The target was the phosphocarrier protein HPr from Adhaeretor mobilis, a member of the family of small proteins that relay phosphoryl groups in the bacterial phosphotransferase system. The site was a largely acidic surface formed mainly by two helices and their adjoining loops, and the binder was a 122-residue nanobody.

Target sequence: MNEPVQRTVVVTNPQGIHLRPAEQIARLAEQFESEITISHETFSVDAKSIIHVMTLAAREGVKLTLSARGPDAQEAVDALVQLVESDFVDDKSKTESMKQ

Starting nanobody: QVQLQESGGGLVQAGGSLRLSCAVSGSISSIIRVGWYRQAPGKQREFVASILRDGFLIYRDSVKGRFTISRDNAKNTVYLQMNSLKPEDTAVYYCNARLPLGSSPRDVIAYWGQGTQVTVSS

Predicted structure:
């Protein structure tokens, strides 16, 4: 079994992680086979649960630890870091030149 | 079942560019993401880039800004444009697709292509 992959990221979104960011996190995390945990201080939550992610109540400036274990753990962590660092602006990723 | 065919590998000088293609066929409507992994001799296979069904793009930090993943839905092909290539990018590049195995979103199966060799000389 592979060691867990961990990275830290700081919330730069001015409004923090509430309903819409929590939904974006959970929806993205569900794309991966790995177990994914988000931690703030002593609290850890399942990244694949919108309700659990909302309980983080992370404000701008909070440091989060992203941890994943599984066959796609590095991909999963990189994805979530990218989402948080983008301040949850997913419209740019959906405006790629290929439209349905 | 999904079939993946990589192409576009080759020998290139450092600083050069290559575009890899992954032609996808079979049960393509079920694919939730397509990506690229690479493996250098004696090393573990590592993630490079992927694109989700909704268009979200994921890059390994070391290739971010140099590589661009894209998709042409009309051709069912995923591309990896590799610019500013370095000798450490030398590896066999594998295309991979993830599909749900059952009704649970956590039960996925991965299909792999045979790989295409990329060699970057100094």
């Amino acid at each position: 079994m592979n060691e867990p992959v961990q990275r830290t990221v700081v919330v730069t979104n001015p409004q923090g992680i509430h309903l819409r960011p929590a939904e974006q996190i959970a929806r993205l995390a569900e794309q991966f086979e790995s177990e994914i945990t988000i931690s703030h201080e002593t609290f850890s939550v399942d990244a694949k649960s919108i309700i659990h992610v909302m309980t983080l109540a992370a404000r701008e400036g909070v440091k989060l630890t992203l941890s994943a274990r599984g066959p796609d753990a590095q991909e999963a962590v990189d994805a979530l870091v990218q989402l948080v660092e983008s301040d949850f602006v997913d419209d740019k990723s959906k405006t790629e030149s290929m439209k349905q | 079942q999904v079939q993946l065919q990589e192409s576009g590998g080759g020998l290139v000088q450092a600083g050069g560019s290559l575009r890899l293609s992954c032609a996808v066929s079979g049960s393509i409507s079920s694919i939730i993401r397509v990506g690229w992994y690479r493996q250098a001799p004696g090393k573990q296979r590592e993630f490079v880039a992927s694109i989700l069904r909704d268009g979200f793009l994921i890059y390994r930090d070391s290739v971010k800004g140099r590589f661009t993943i894209s998709r042409d839905n009309a051709k069912n092909t995923v591309y990896l444009q590799m610019n500013s290539l370095k000798p450490e990018d030398t590896a066999v590049y594998y295309c991979n697709a993830r599909l749900p195995l059952g009704s649970s979103p956590r039960d996925v199966i991965a299909y792999w292509g045979q790989g295409t060799q990329v060699t970057v000389s100094s």

Numbering runs sequentially along each chain and follows no antibody scheme. Every structure and every effect on binding described here was computed, and none was measured.

In the starting model, the nanobody's CDR1 and nearby framework gathered around target Glu75, CDR2 lay across the helices near target Leu28 and Ala79, and CDR3 reached toward target Glu33 and Lys48. Each trial made an edit to the reference, meaning the best design up to that point.

Trial 1 was Arg33Gly in CDR1, and its predicted effect on binding was strongly detrimental. The arginine had formed salt bridges with target Asp72 and Glu75, hydrogen-bonded to the backbone of Gln31, and packed against Phe32 and Glu75. With glycine, the nanobody could not be placed reliably on the target. The likely reason was that a single side chain had tied both helices to the binder while offsetting their negative charge.

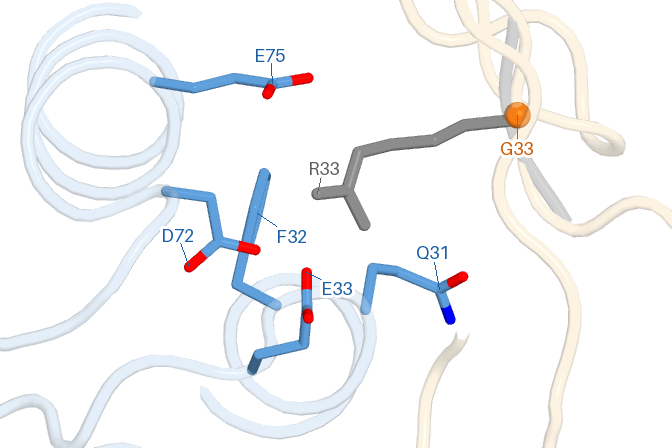
Arg33Gly laid onto the reference pose near target Gln31, Phe32, Asp72 and Glu75, with the old side chain in gray, the new one in orange and target residues in blue. Throughout, dashed lines are the polar contacts of just the one model drawn; only those that persist from model to model count as bonds in the text.

Trial 2, Val108Ser in CDR3, was predicted to enhance affinity. Valine had only rested against target Glu33, whereas serine made a hydrogen bond to it. A small polar residue was plausibly an easier neighbor for a glutamate than a branched hydrocarbon. Ser108 was carried forward in the new reference.

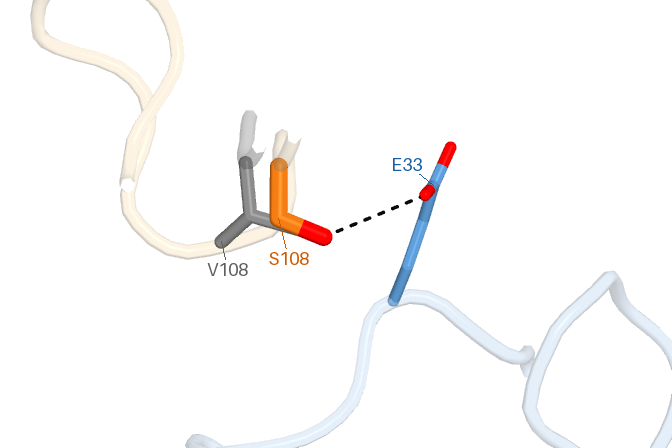
Val108Ser beside target Glu33.

Trial 3, Ser108Ala, left predicted binding about the same. Alanine has no hydroxyl, but it packed against target Glu33 and kept a hydrogen bond to it through the backbone. That suggested the earlier gain owed more to shedding valine's bulk than to the serine hydroxyl itself. The reference kept serine.

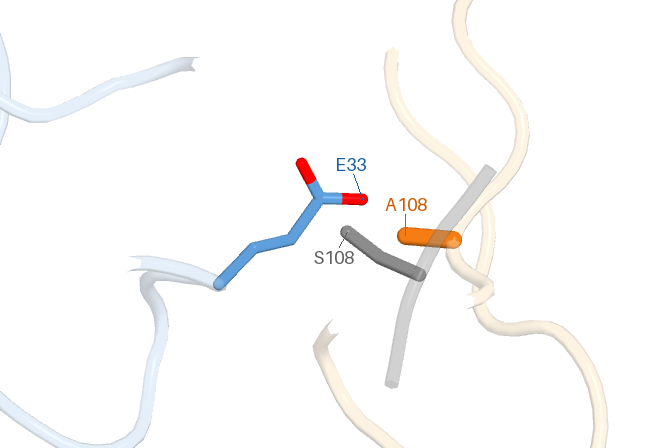
Ser108Ala next to target Glu33.

In trial 4, Phe56Asn in CDR2 sharply reduced modelled binding. The phenyl ring had lain on target Leu28 and Ala79, while asparagine only grazed Leu28. A short polar amide probably made a poor cover for this hydrophobic patch, since it favors water and offers little nonpolar surface.

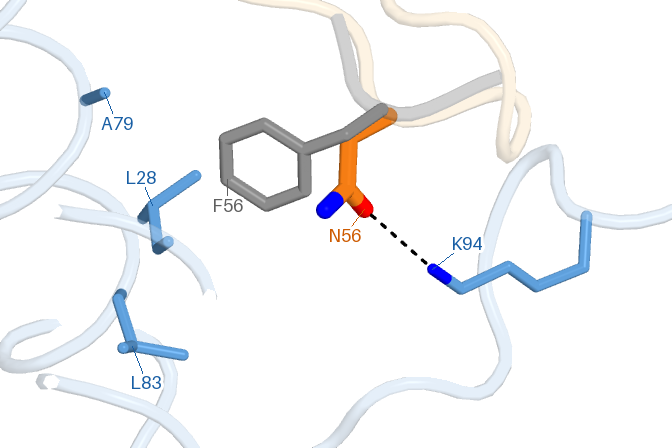
Phe56Asn with target Leu28, Ala79, Leu83 and Lys94.

Trial 5 tested Ser50Trp in CDR2, which was computed to be very harmful to binding. Serine had donated a hydrogen bond to target Glu75, and the tryptophan variant yielded no dependable complex. Binder Arg33 and Tyr37 converged on the same glutamate, so there was probably no room for an indole ring.

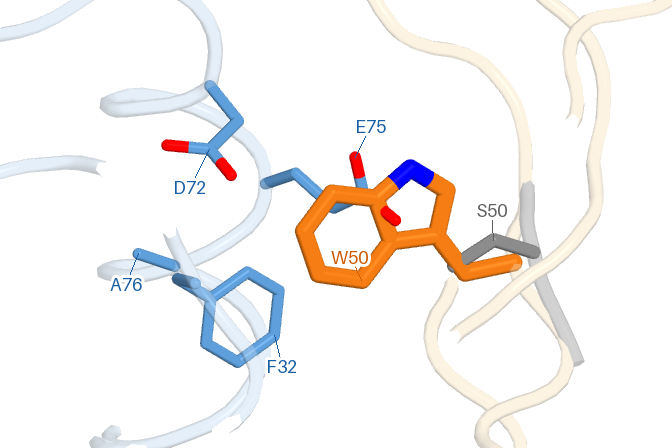
Ser50Trp superposed on the reference pose, with target Phe32, Asp72, Glu75 and Ala76.

Trial 6, Arg106Tyr in CDR3, came out as a large loss of predicted affinity. Arginine had packed against target Lys48, putting two positive charges close together. Tyrosine kept the packing and removed that repulsion, so these contacts did not explain the result. One possibility was that the arginine's charge helped with the acidic surroundings, including target Asp46, its salt-bridge partner in the starting model.

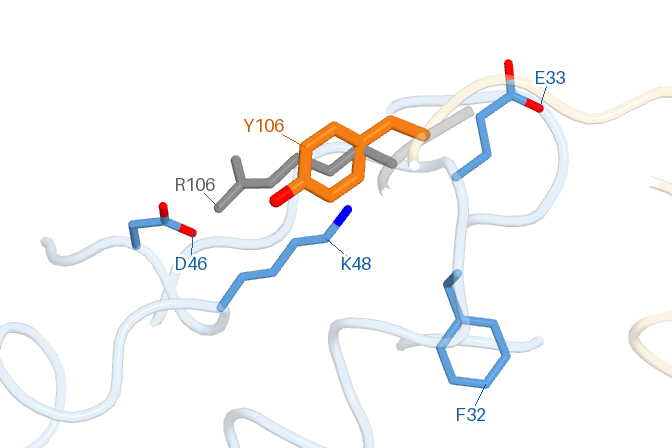
Arg106Tyr among target Phe32, Glu33, Asp46 and Lys48.

Trial 7, Phe56Leu, left the nanobody essentially unchanged as a predicted binder. In place of the ring's packing on target Leu28 and Ala79, leucine merely brushed Leu28 and Gln82, and binder Ile58 lost its contact with target Phe32. Both leucine and asparagine thus made little contact, yet only asparagine was penalized. I would infer that hydrophobic character mattered more here than aromaticity or a close fit. Phe56 stayed in the reference.

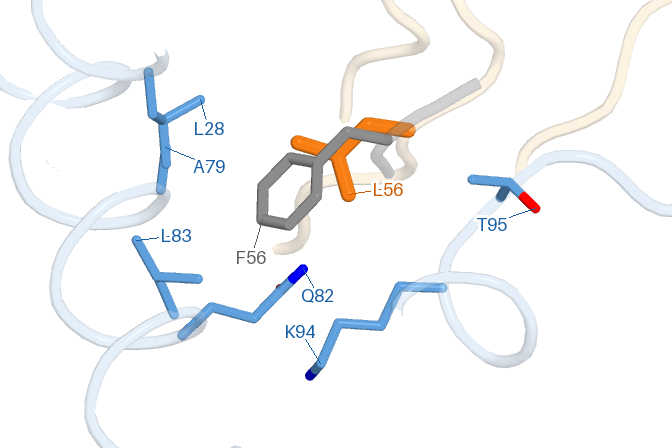
Phe56Leu near target Leu28, Ala79, Gln82 and Leu83.

Trial 8, Arg33Tyr, lowered predicted binding by a wide margin. The arginine's salt bridges to target Asp72 and Glu75 gave way to a model with no trustworthy binding arrangement. Tyrosine offers bulk and a hydrogen-bond donor, but these apparently could not stand in for a flexible, positively charged side chain.

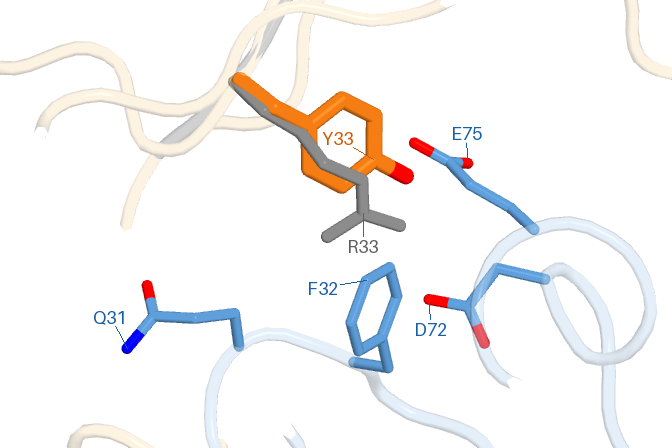
Arg33Tyr overlaid on the reference pose beside target Gln31, Phe32, Asp72 and Glu75.

Trial 9, Arg33Lys, was also strongly detrimental in the prediction. Lysine preserved the salt bridges to target Asp72 and Glu75 and still packed on Glu75, which binder Ile58 now touched too. It lost the hydrogen bond to the target's Gln31 backbone and the packing on Phe32. Charge alone therefore seemed insufficient: arginine's flat guanidinium group can donate hydrogen bonds over a wider span than lysine's compact amino group.

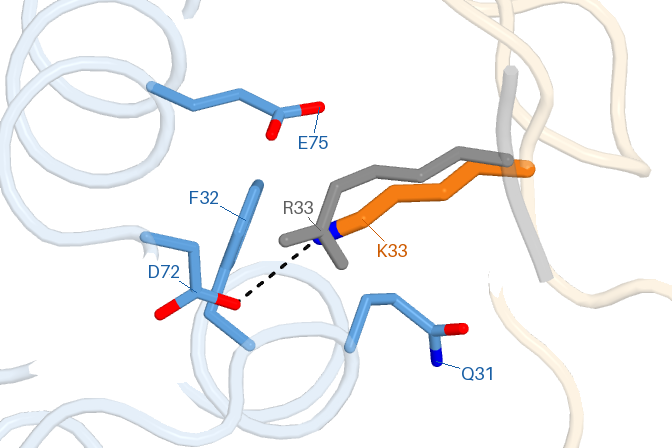
Arg33Lys with target Gln31, Phe32, Asp72 and Glu75.

Trial 10 was Arg98Gln in CDR3, a change predicted to cut affinity severely. Arginine had formed a salt bridge with target Glu33, and with glutamine the docking became uncertain. Glutamine is shorter and neutral, so the loss suggested that this charge pair helped anchor CDR3.

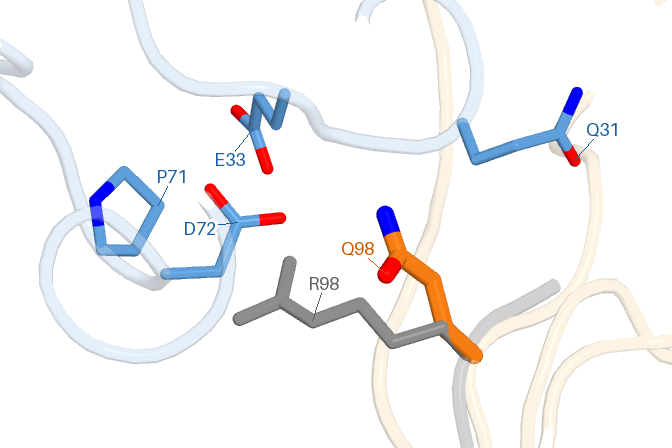
Arg98Gln placed on the reference pose near target Gln31, Glu33, Pro71 and Asp72.

Trial 11, Ser50His, gave a much poorer binder in the model. Histidine can in principle replace serine's hydrogen bond to target Glu75, but no convincing pose emerged. Taken with tryptophan, this pointed to a tight space where even a modest ring was too large.

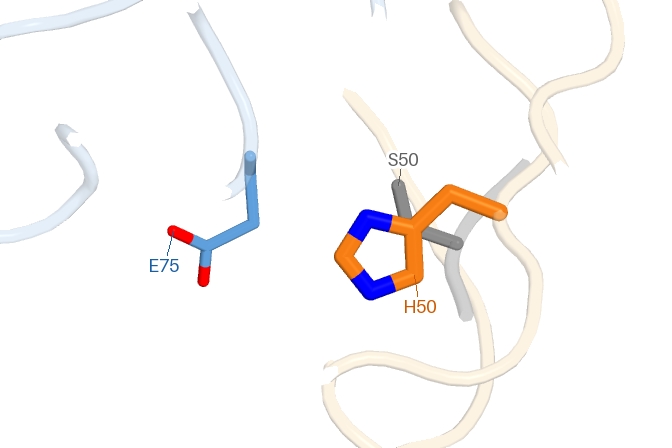
Ser50His beside target Glu75.

In trial 12, Leu52Ser in CDR2 greatly weakened computed binding. Leucine had packed against target Gln31, and the serine variant had no well-defined position on the target. Although glutamine ends in a polar group, its methylenes offer a surface for packing, which serine was probably too short and polar to use.

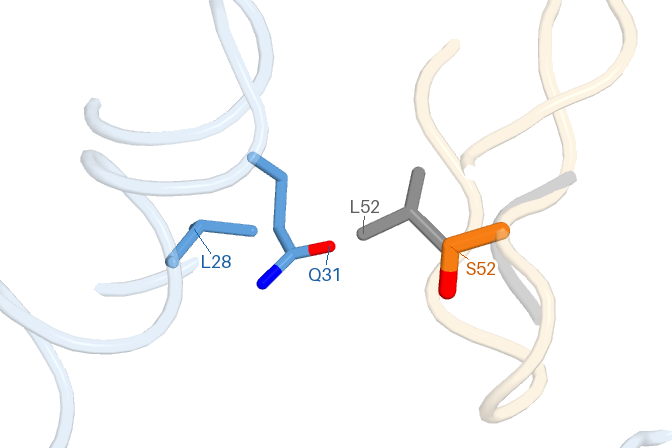
Leu52Ser mapped onto the reference pose, with target Leu28 and Gln31.

Trial 13, Ile58Phe in CDR2, was predicted to do serious damage to binding. Isoleucine had nestled against target Phe32, Asp78 and Ala79, whereas phenylalanine left the complex without a reliable model. Since both residues are hydrophobic, shape was the likely problem, with a rigid ring overfilling the space between the helices.

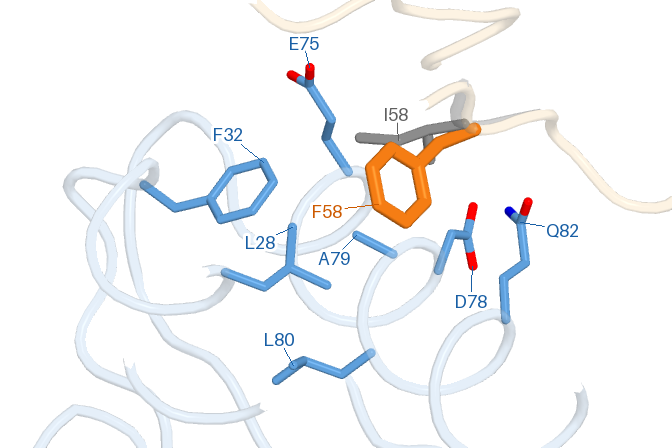
Ile58Phe laid over the reference pose among target Leu28, Phe32, Glu75, Asp78, Ala79 and Gln82.

Trial 14, Ser103Pro in CDR3, raised predicted affinity. Neither serine nor proline made a lasting contact with the target, but the residues just after it gained contacts with target Glu30. Binder Ser104 hydrogen-bonded to that glutamate, Pro105 packed against it, and Arg106 formed a backbone-to-backbone hydrogen bond with it. Proline restricts the backbone, so it may have favored a loop shape that presented those neighbors to the helix. Pro103 joined Ser108 in the reference.

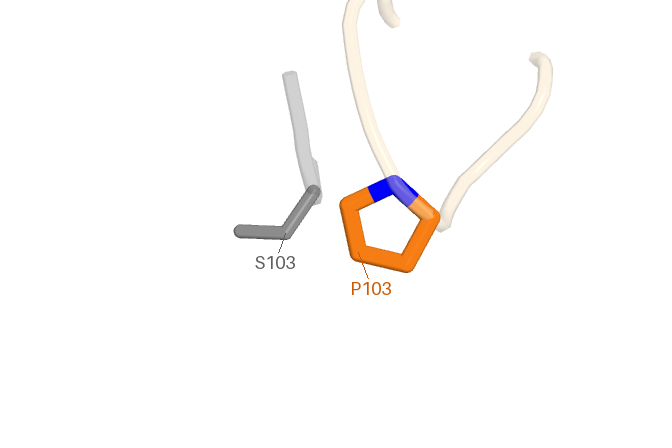
Ser103Pro, with no target residue close enough to be drawn.

Trial 15 put Arg33Lys on this updated reference, and it made a far weaker predicted binder. Lysine kept the salt bridges to target Asp72 and Glu75 and this time packed on Phe32 as well as Glu75, but it again missed the Gln31 backbone. In CDR3, the hydrogen bonds from Ser104 and Arg106 to target Glu30 disappeared, as did Pro105's packing on Gln31. A new contact between binder Leu57 and target Thr95 did not compensate. The Gln31 hydrogen bond was the loss common to both lysine trials, which suggested that it helped seat the nanobody on that helix.

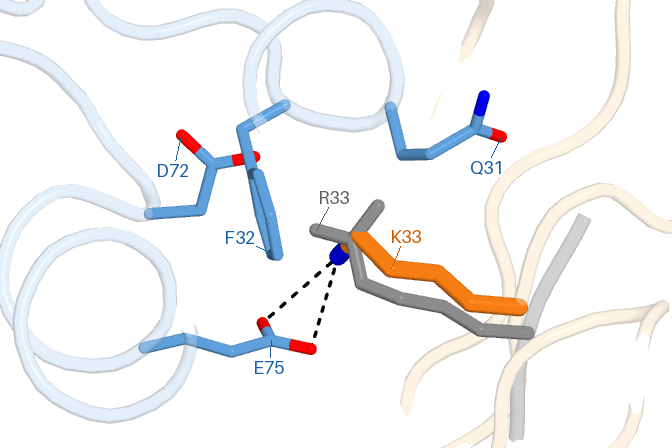
Arg33Lys in the Pro103 background, with target Gln31, Phe32, Asp72 and Glu75.

Trial 16, Ile58Asn, reduced modelled binding substantially. The nanobody adopted a different pose, with asparagine lying against target Gln31 instead of isoleucine's partners Phe32, Asp78 and Ala79. A polar amide apparently could not hold that largely nonpolar spot. Together with phenylalanine, it implied that this position needed both hydrophobicity and a suitable shape.

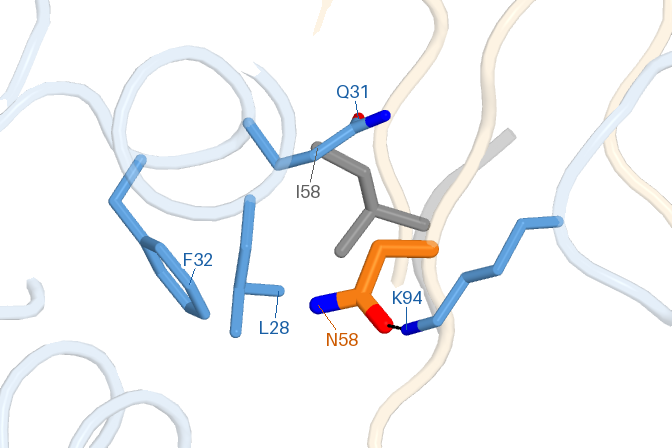
Ile58Asn with the previous binder laid onto the new pose, near target Leu28, Gln31, Phe32 and Lys94.

The best design overall was Val108Ser + Ser103Pro, predicted to bind far better than the starting nanobody and modelled with a confident interface. It retained the central contacts and added the CDR3 contacts with target Glu30, including a salt bridge from binder Arg106.

Final nanobody: QVQLQESGGGLVQAGGSLRLSCAVSGSISSIIRVGWYRQAPGKQREFVASILRDGFLIYRDSVKGRFTISRDNAKNTVYLQMNSLKPEDTAVYYCNARLPLGPSPRDSIAYWGQGTQVTVSS

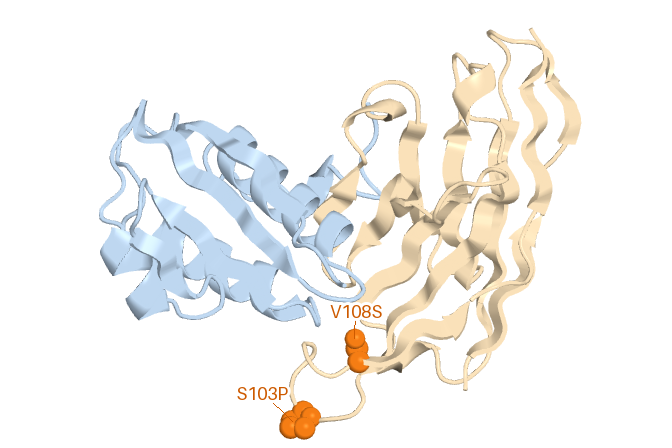
The whole final complex, with the target in pale blue, the nanobody in pale orange and the side chains that differ from the start as orange spheres.

For this target, the predictions favored a binder that met the acidic surface with well-placed arginines. Binder Arg33 linked target Asp72 and Glu75 to the Gln31 backbone, Arg98 paired with target Glu33, and Arg106 was preferred to tyrosine despite lying near target Lys48. Binder position 50 suited a small hydrogen-bond donor aimed at target Glu75. The rest of the CDR2 face called for hydrophobic side chains: leucine at 52, phenylalanine or leucine at 56, and isoleucine at 58. In CDR3, the models favored a small serine or alanine at 108, and a proline at 103 that let its neighbors engage target Glu30.

The changes to avoid, by the same predictions, were replacing those arginines, even with lysine at 33, crowding positions 50 or 58 with rings, and putting short polar residues at 52, 56 or 58.